A nanobody against a Streptomyces HEAT repeat protein

The starting design is a 119-residue nanobody, modelled with its three CDR loops against a mostly helical face of a Streptomyces HEAT repeat domain-containing protein. All structures and outcomes here are computational predictions, not measurements.

Target (possibly one domain of the protein): MPPSSRYRLGGGGRLHVQRHRRTILFLARQNGDKAVIREANEALDTNTPEALRAFLETGYRLAQAEDDRVAVFRILADPDISDARRAAAEAALEDGTPEALRHFLEVGQYEVDG

Starting nanobody: QVQLQESGGGLVQSGGSLRLSCAASRNIASIQLMGWYRQAPGNQRELVASILGGGNTYYVDSVKGRFTISRDIAENTVYLQMNSLNPEDTAVYYCKGLELGRYGTYKYWGKGTQVTVSS

Modelled complex:
């Protein structure tokens, strides 16, 4: 094991940590809003294999749902919103699951308006 | 945890007016959507009017021009002024709050107040 970069292991925790950190930074940069950025930064600051993996496996999805609830509410708050889109936005918030919110944001809001 | 309590319902003749109140057990500034729903016997509960945290209001077509939703943040209360009532407005009226949270959407319902409009 060269001491410069791999003295602990040839392929284990250090390389996984660096790869996980880069993935987390990419997700926050490309897709992050307030909650995703907050949780990404907390995982990066903790900087253990467990914390980084927990963010990638579950934390990102939950943080995205928190941001998506706000995003759906912002659509609902548009004073020019159609009745159909308003009803769909309210239904997504009533459901509240990550799947329902993401579906509304990506597809459902456009389907009701045509 | 928010408790909502409606009041102001009752019996009124067609053409009359009522004012419903919904008192919340805590400050409503954090509740992003407050609204009134109604349910007539044999029907599903339906939206009547809503008000957002920024003050924007919405009304279903059947009540536009007759009903006005408003709120008093200092009193933690939402109101529904109902004018030009007709028998089709007869229903139990429910107050609803919707609060966005870190872990989900929190929904609060009142127990309802009866409005009966006689012909």
């Amino acid at each position: 094991m060269p001491p410069s970069s791999r003295y602990r292991l040839g392929g284990g925790g250090r390389l996984h940590v660096q790869r996980h950190r880069r993935t987390i930074l990419f997700l926050a940069r490309q897709n992050g809003d307030k909650a995703v950025i907050r949780e990404a930064n907390e995982a990066l600051d903790t900087n253990t294999p467990e914390a980084l993996r927990a963010f990638l496996e579950t934390g990102y999805r939950l943080a995205q749902a928190e941001d998506d609830r706000v995003a759906v509410f912002r659509i609902l708050a548009d004073p020019d919103i159609s009745d159909a889109r308003r009803a769909a936005a309210e239904a997504a918030l009533e459901d509240g699951t990550p799947e329902a919110l993401r579906h509304f944001l990506e597809v459902g809001q456009y389907e009701v308006d045509g | 945890q928010v408790q909502l309590q409606e009041s102001g319902g009752g019996l009124v003749q067609s053409g009359g007016s009522l004012r419903l109140s919904c008192a919340a057990s805590r400050n409503i500034a954090s509740i992003q959507l407050m609204g009134w729903y109604r349910q007539a016997p044999g029907n599903q509960r339906e939206l009547v009017a809503s008000i957002l945290g920024g003050g924007n209001t919405y009304y279903v077509d059947s009540v536009k021009g007759r009903f006005t939703i408003s709120r008093d943040i200092a009193e933690n209360t939402v109101y529904l002024q109902m004018n030009s009532l007709n028998p089709e407005d007869t229903a139990v009226y429910y107050c609803k709050g919707l609060e966005l949270g870190r872990y989900g959407t929190y929904k609060y319902w009142g127990k309802g107040t009866q409005v009966t409009v006689s012909s």

Numbering is sequential along each chain, not by an antibody scheme. The nanobody's Q32, L52 and L100 gather around target F73. In CDR2, N56 hydrogen-bonds to the backbone of target A77, and Y58 lies against target D83 and R86. In CDR3, L98 and T105 cover target L93, K96 and K107 form salt bridges with target E94, and the backbone of G101 and R102 hydrogen-bonds to target R69. Each variant carries nanobody substitutions made on the parent, the best design up to that point.

1. L52I, Y58K, K96N and G104W come together. In the parent, L52 rests on target F73, L76 and A77, Y58 hydrogen-bonds to target R86, K96 pairs with target E94, and G104 grazes target R69. The variant scores far below the parent and has no reliable pose. Removing a salt bridge while reshaping a hydrophobic contact could be costly, but no single substitution can be blamed.

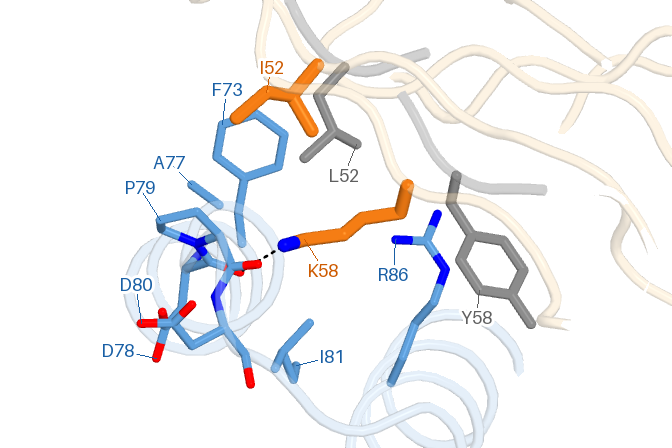
Y58K and L52I near target F73, A77 and R86, with old side chains gray, new ones orange and target residues blue. Dashes in these pictures mark polar contacts in a single prediction; only those that persist from model to model count as bonds in the text.

2. L100I changes a CDR3 leucine that lies against target F73. It is predicted to be deleterious, and the complex becomes uncertain. Isoleucine is just as hydrophobic but branches closer to the backbone, a shape that may fit poorly in this parent.

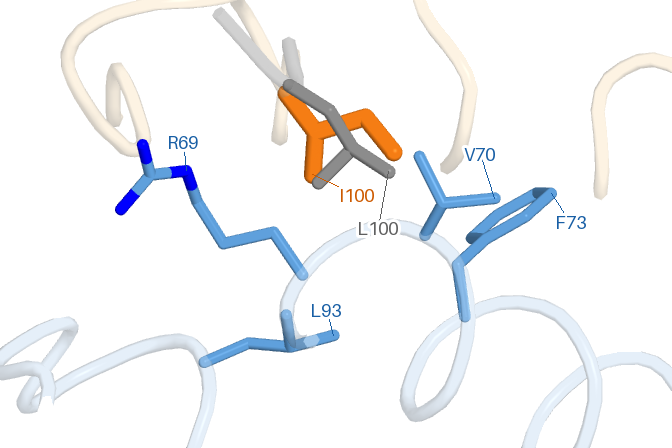
L100I among target R69, V70, F73 and L93.

3. S30D replaces a CDR1 serine that has no consistent contact with the target. The variant ranks better and becomes the parent. The aspartate makes no lasting contact either, although nanobody L33 now packs against target E90. An indirect effect on the loop is possible, but the contacts do not explain the gain.

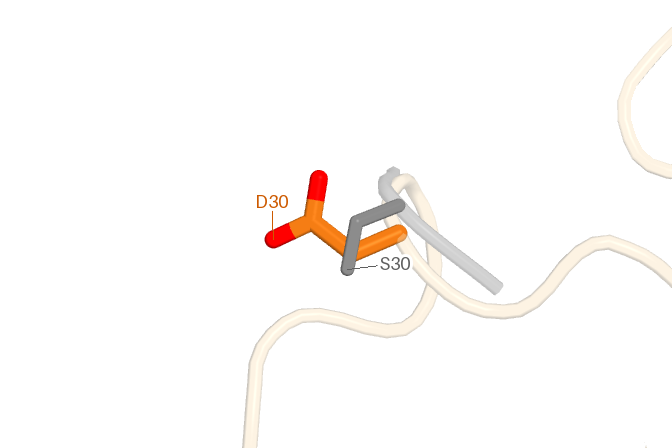
S30D, with no target residue close enough to be drawn.

4. L52V shortens the leucine on target F73, L76 and A77, while R102E reverses the charge of an arginine that now bridges to target E39 and E66, near target R38. The pair is predicted to be severely damaging, and no dependable pose emerges. A glutamate facing two glutamates is a plausible cause, though valine may also underfill the hydrophobic patch.

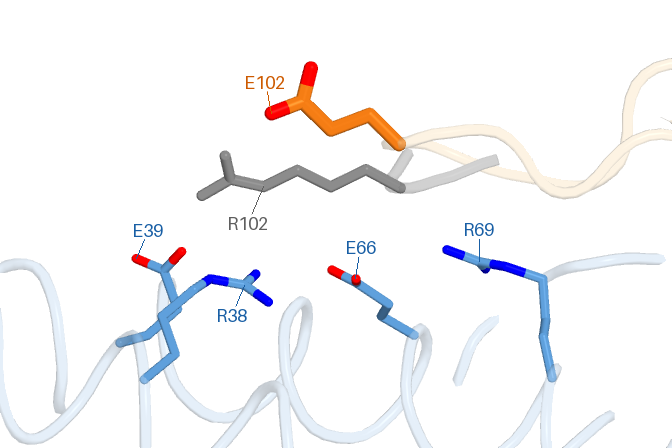
R102E beside target R38, E39, E66 and R69.

5. Q32N, G53N, Y58R and T105I span all three loops. Beforehand, Q32 packs on target F73, G53 only brushes it, Y58 meets target D83 and R86, and T105 touches target L93 and hydrogen-bonds to its backbone. This variant scores above the parent, and all four are carried forward. N32 and N53 meet F73 much as their predecessors did. R58 gains a salt bridge to target E90 and packs against R86 despite their like charges, while I105 gives up the hydrogen bond and spans target R69 and L93. The new ion pair and wider nonpolar contact are both credible contributors.

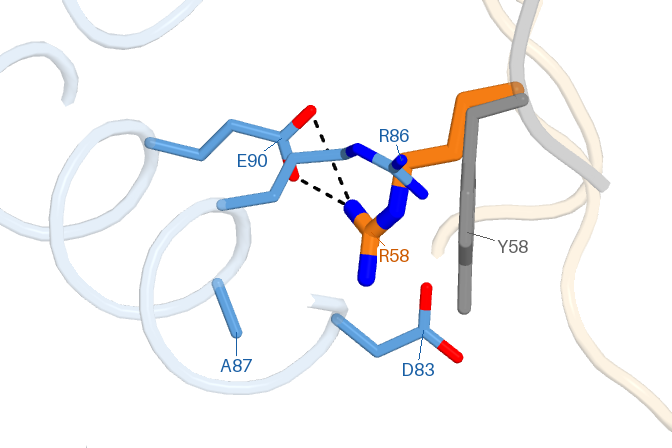
Y58R with target D83, R86, A87 and E90.

6. L33E and T57I alter a leucine that only skims target L76 and E90 and a threonine with no stable contact. Together they are predicted to be neutral, so the parent stays. E33 sits near the like-charged E90, I57 engages nothing consistently, and nanobody K107 recovers the salt bridge to target E94 that this parent lacks. Small gains and losses may cancel.

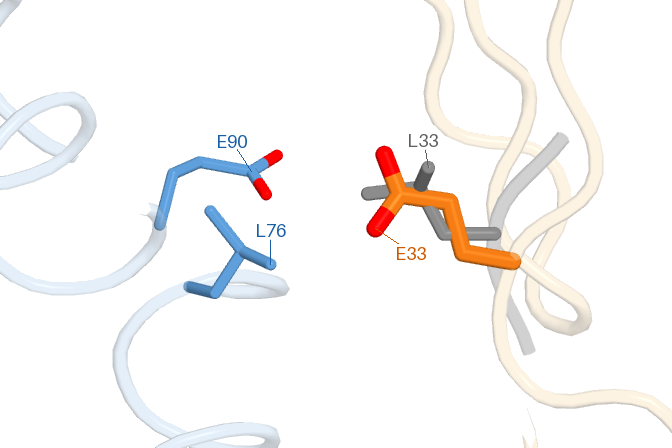
L33E next to target L76 and E90.

7. L33I and L100I exchange two leucines for their isomer. L33 is marginal to the interface, whereas L100 now contacts target R69, V70 and F73. The combination is predicted to be beneficial and becomes the parent. I33 reaches F73, I100 keeps R69 and F73, and the K107 salt bridge to target E94 returns. Since L100I alone hurt the starting design, either its surroundings now suit it or L33I outweighs its cost.

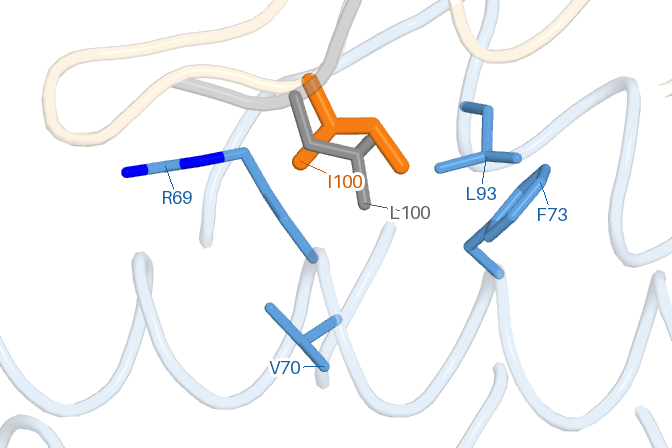
L100I surrounded by target R69, V70, F73 and L93.

8. N53L puts a hydrophobic side chain in place of an asparagine that now packs on target F73. The variant ranks about level with the parent and is not kept. Leucine makes only glancing contact with the ring, which suggests that extra hydrophobicity offers little at this position.

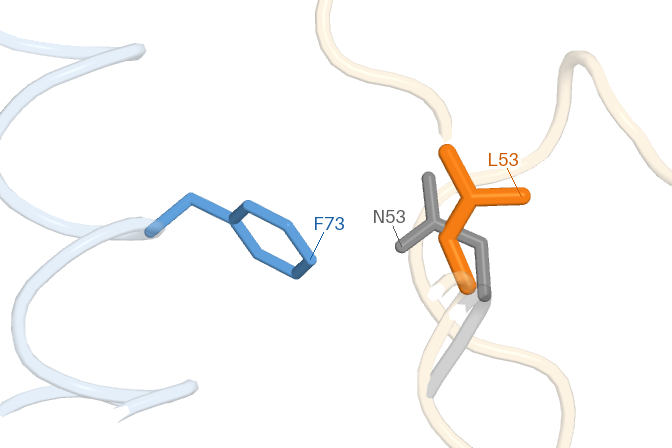
N53L alongside target F73.

9. R58F, R102F, Y103N and I105F are combined. The arginines bridge to target E90 and E39 respectively, Y103 grazes target R69, and I105 lies across target R69 and L93. The result ranks far worse, without a trustworthy pose. Phenylalanine cannot replace either salt bridge and may crowd position 105, though these effects cannot be separated.

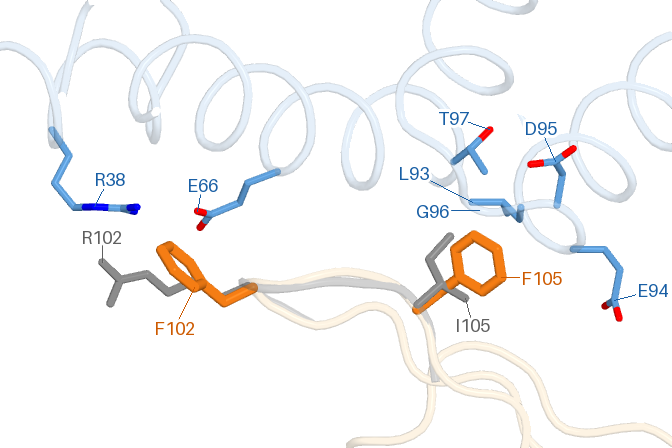
I105F and R102F, overlaid on the parent's pose, near target R38, E66, L93 and E94.

10. I33F enlarges the isoleucine that contacts target F73. It scores below the parent. F33 finds no steady partner, and the nanobody also loses R58's salt bridge to target E90 and L98's packing on target L93. The ring probably fits poorly here and disturbs neighbouring contacts.

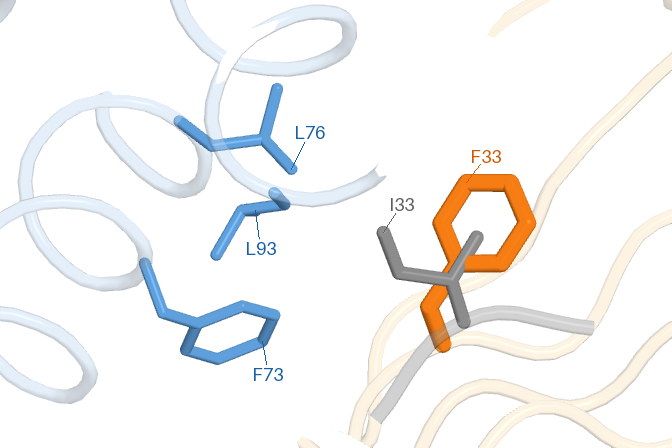
I33F with target F73, L76 and L93.

11. I33N makes that same contact with target F73 polar, and R58Y restores tyrosine where arginine pairs with target E90. The variant is predicted to be strongly deleterious, and its placement is unresolved. It may suffer from giving up nonpolar packing and an ion pair at once.

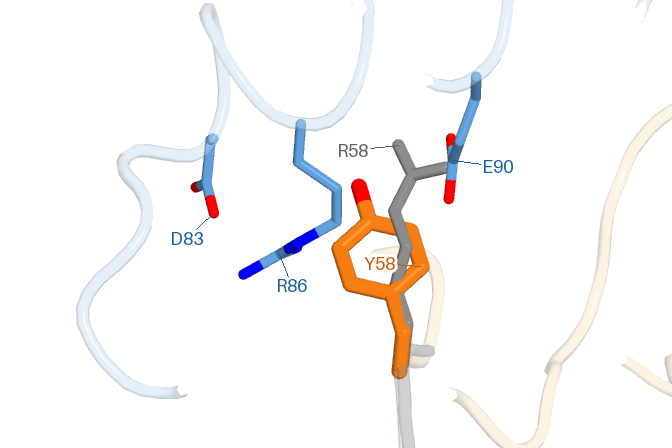
R58Y, overlaid on the parent's pose, beside target D83, R86 and E90.

12. N32F, R58E, L98K and R102Q change residues that contact target F73, E90, L93 and E39, respectively. This set scores far below the parent and yields no convincing pose. In the parent's geometry, E58 would face another glutamate and K98 would put charge against a leucine. Either could hurt, as could losing R102's salt bridge.

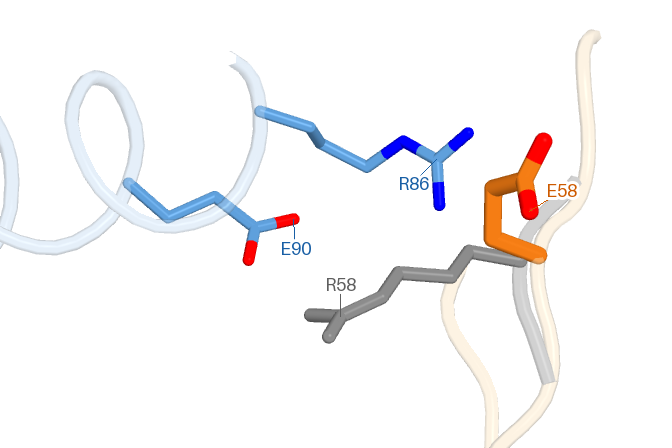
R58E, overlaid on the parent's pose, near target R86 and E90.

13. I33E, G54I, L98M and E99Q follow. I33 packs on target F73 and L98 on target L93, while G54 and E99 have no regular partners. The variant ranks much worse. M98 keeps L93 and I54 reaches target A77, but E33 lies near target E90, R58's salt bridge disappears, and N53 comes off F73. Glutamate at 33 may cost more than in variant 6 because it now displaces a residue that packs, though the other substitutions could contribute.

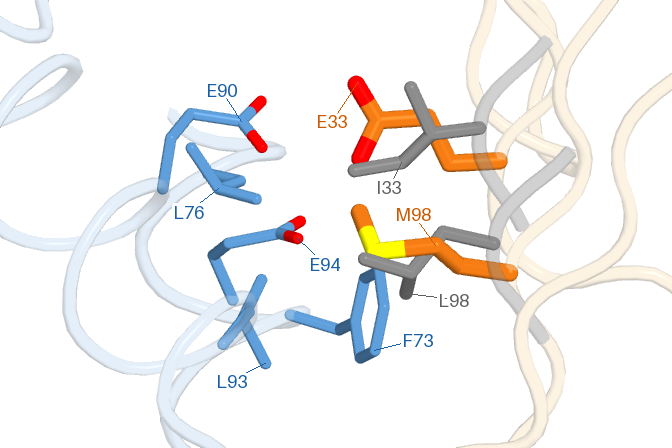
I33E and L98M among target F73, L76, E90, L93 and E94.

14. I33L and L98M are conservative changes to the contacts with target F73 and L93, respectively. The pair is predicted to be damaging. M98 still covers L93, but L33 merely brushes target L76, and nanobody N53 loses F73. This is consistent with isoleucine's shape mattering at 33, although methionine may share the cost.

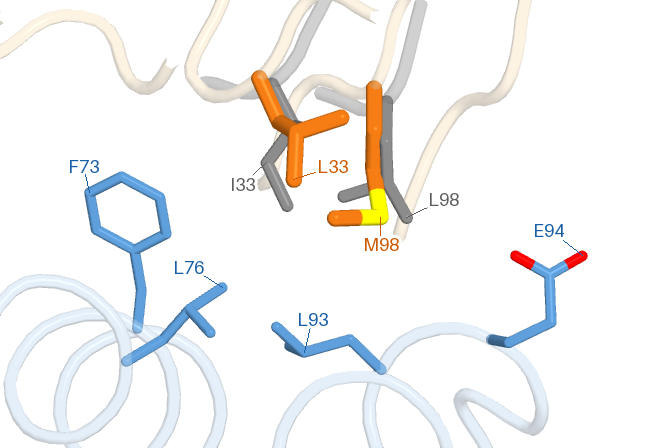
L98M and I33L near target F73, L76, L93 and E94.

15. I33V, N56W, R58F and I100D are made together. Both isoleucines touch target F73, N56 hydrogen-bonds to the backbone of target A77, and R58 pairs with target E90. The variant falls far below the parent, with no well-defined pose. Aspartate against an aromatic ring is one likely liability, alongside the removal of both polar partners.

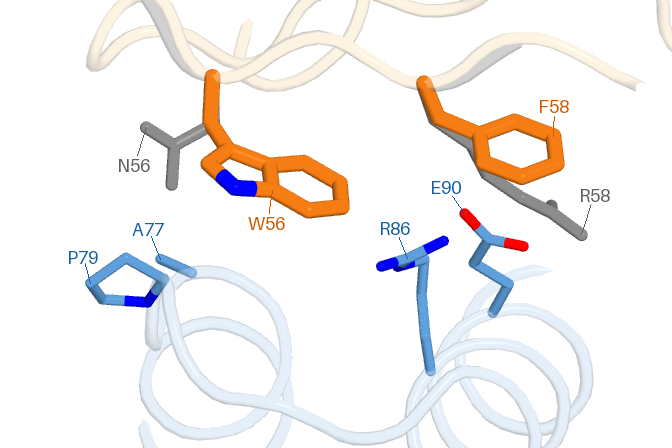
R58F and N56W, overlaid on the parent's pose, with target A77, P79, R86 and E90.

16. D30S, R58Y and I100L restore starting residues, accompanied by N53S. In the parent, D30 has no steady contact, N53 and I100 touch target F73, and R58 bridges to target E90. The variant ranks far worse. L100 retains its packing and Y58 returns to target D83 and R86, but S53 and L52 both lose F73, and K107 loses its salt bridge to target E94. A new hydrogen bond from nanobody S50 to E90 apparently does not compensate.

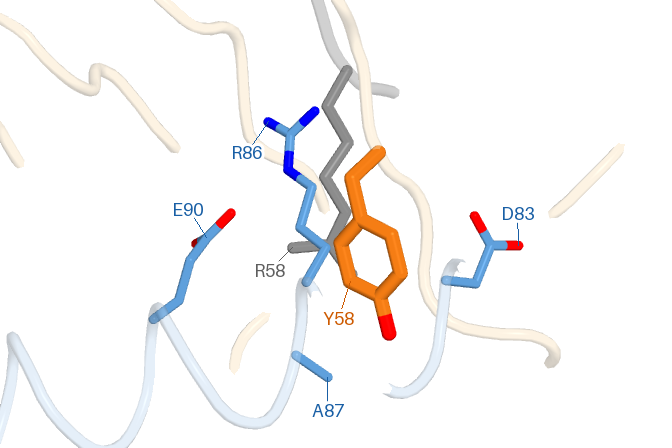
R58Y among target D83, R86, A87 and E90.

17. N53S, N56I, R58K and L98W replace residues that meet target F73, A77, E90 and L93, respectively. The combination is predicted to be highly deleterious, and no pose can be trusted. Lysine keeps the charge at 58, but isoleucine has no side-chain hydrogen bond to offer and tryptophan may be too bulky, so the cause remains open.

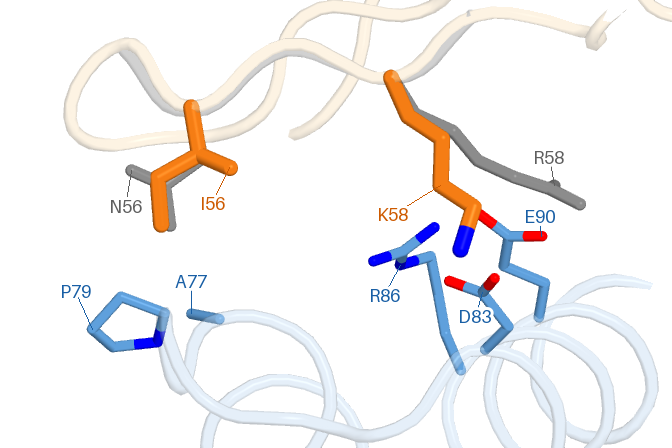
R58K and N56I, overlaid on the parent's pose, near target A77, P79, R86 and E90.

The best design overall is variant 7, which carries S30D, Q32N, L33I, G53N, Y58R, L100I and T105I. It ranks far above the start, and its interface is predicted with confidence.

Final nanobody: QVQLQESGGGLVQSGGSLRLSCAASRNIADINIMGWYRQAPGNQRELVASILNGGNTRYVDSVKGRFTISRDIAENTVYLQMNSLNPEDTAVYYCKGLEIGRYGIYKYWGKGTQVTVSS

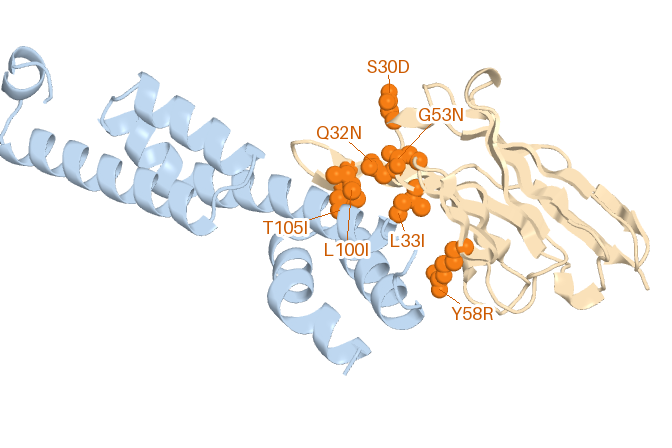
The final complex, with the target pale blue, the nanobody pale orange and side chains that differ from the start as orange spheres.

The predictions favor a binder that surrounds target F73 and covers target L93 with moderately sized side chains. Nanobody I33, L52 and I100 supply aliphatic packing on F73, joined by N32 and N53, while L98 and I105 cover L93. Shape appears to matter: isoleucine is preferred to phenylalanine at 33, and leucine adds nothing at 53. Aspartate is favored at 30, for reasons the contacts leave unclear.

Around this core, the modelled interface pairs positive charges with the target's glutamates: R58 with E90, K96 and K107 with E94, and R102 with E39. Hydrogen bonds from N56 to the backbone of target A77, and from the CDR3 backbone to target R69, complete it. The predictions argue against removing those positive charges, or putting charged or bulky aromatic residues into the aliphatic contacts, though most of that evidence comes from combined substitutions.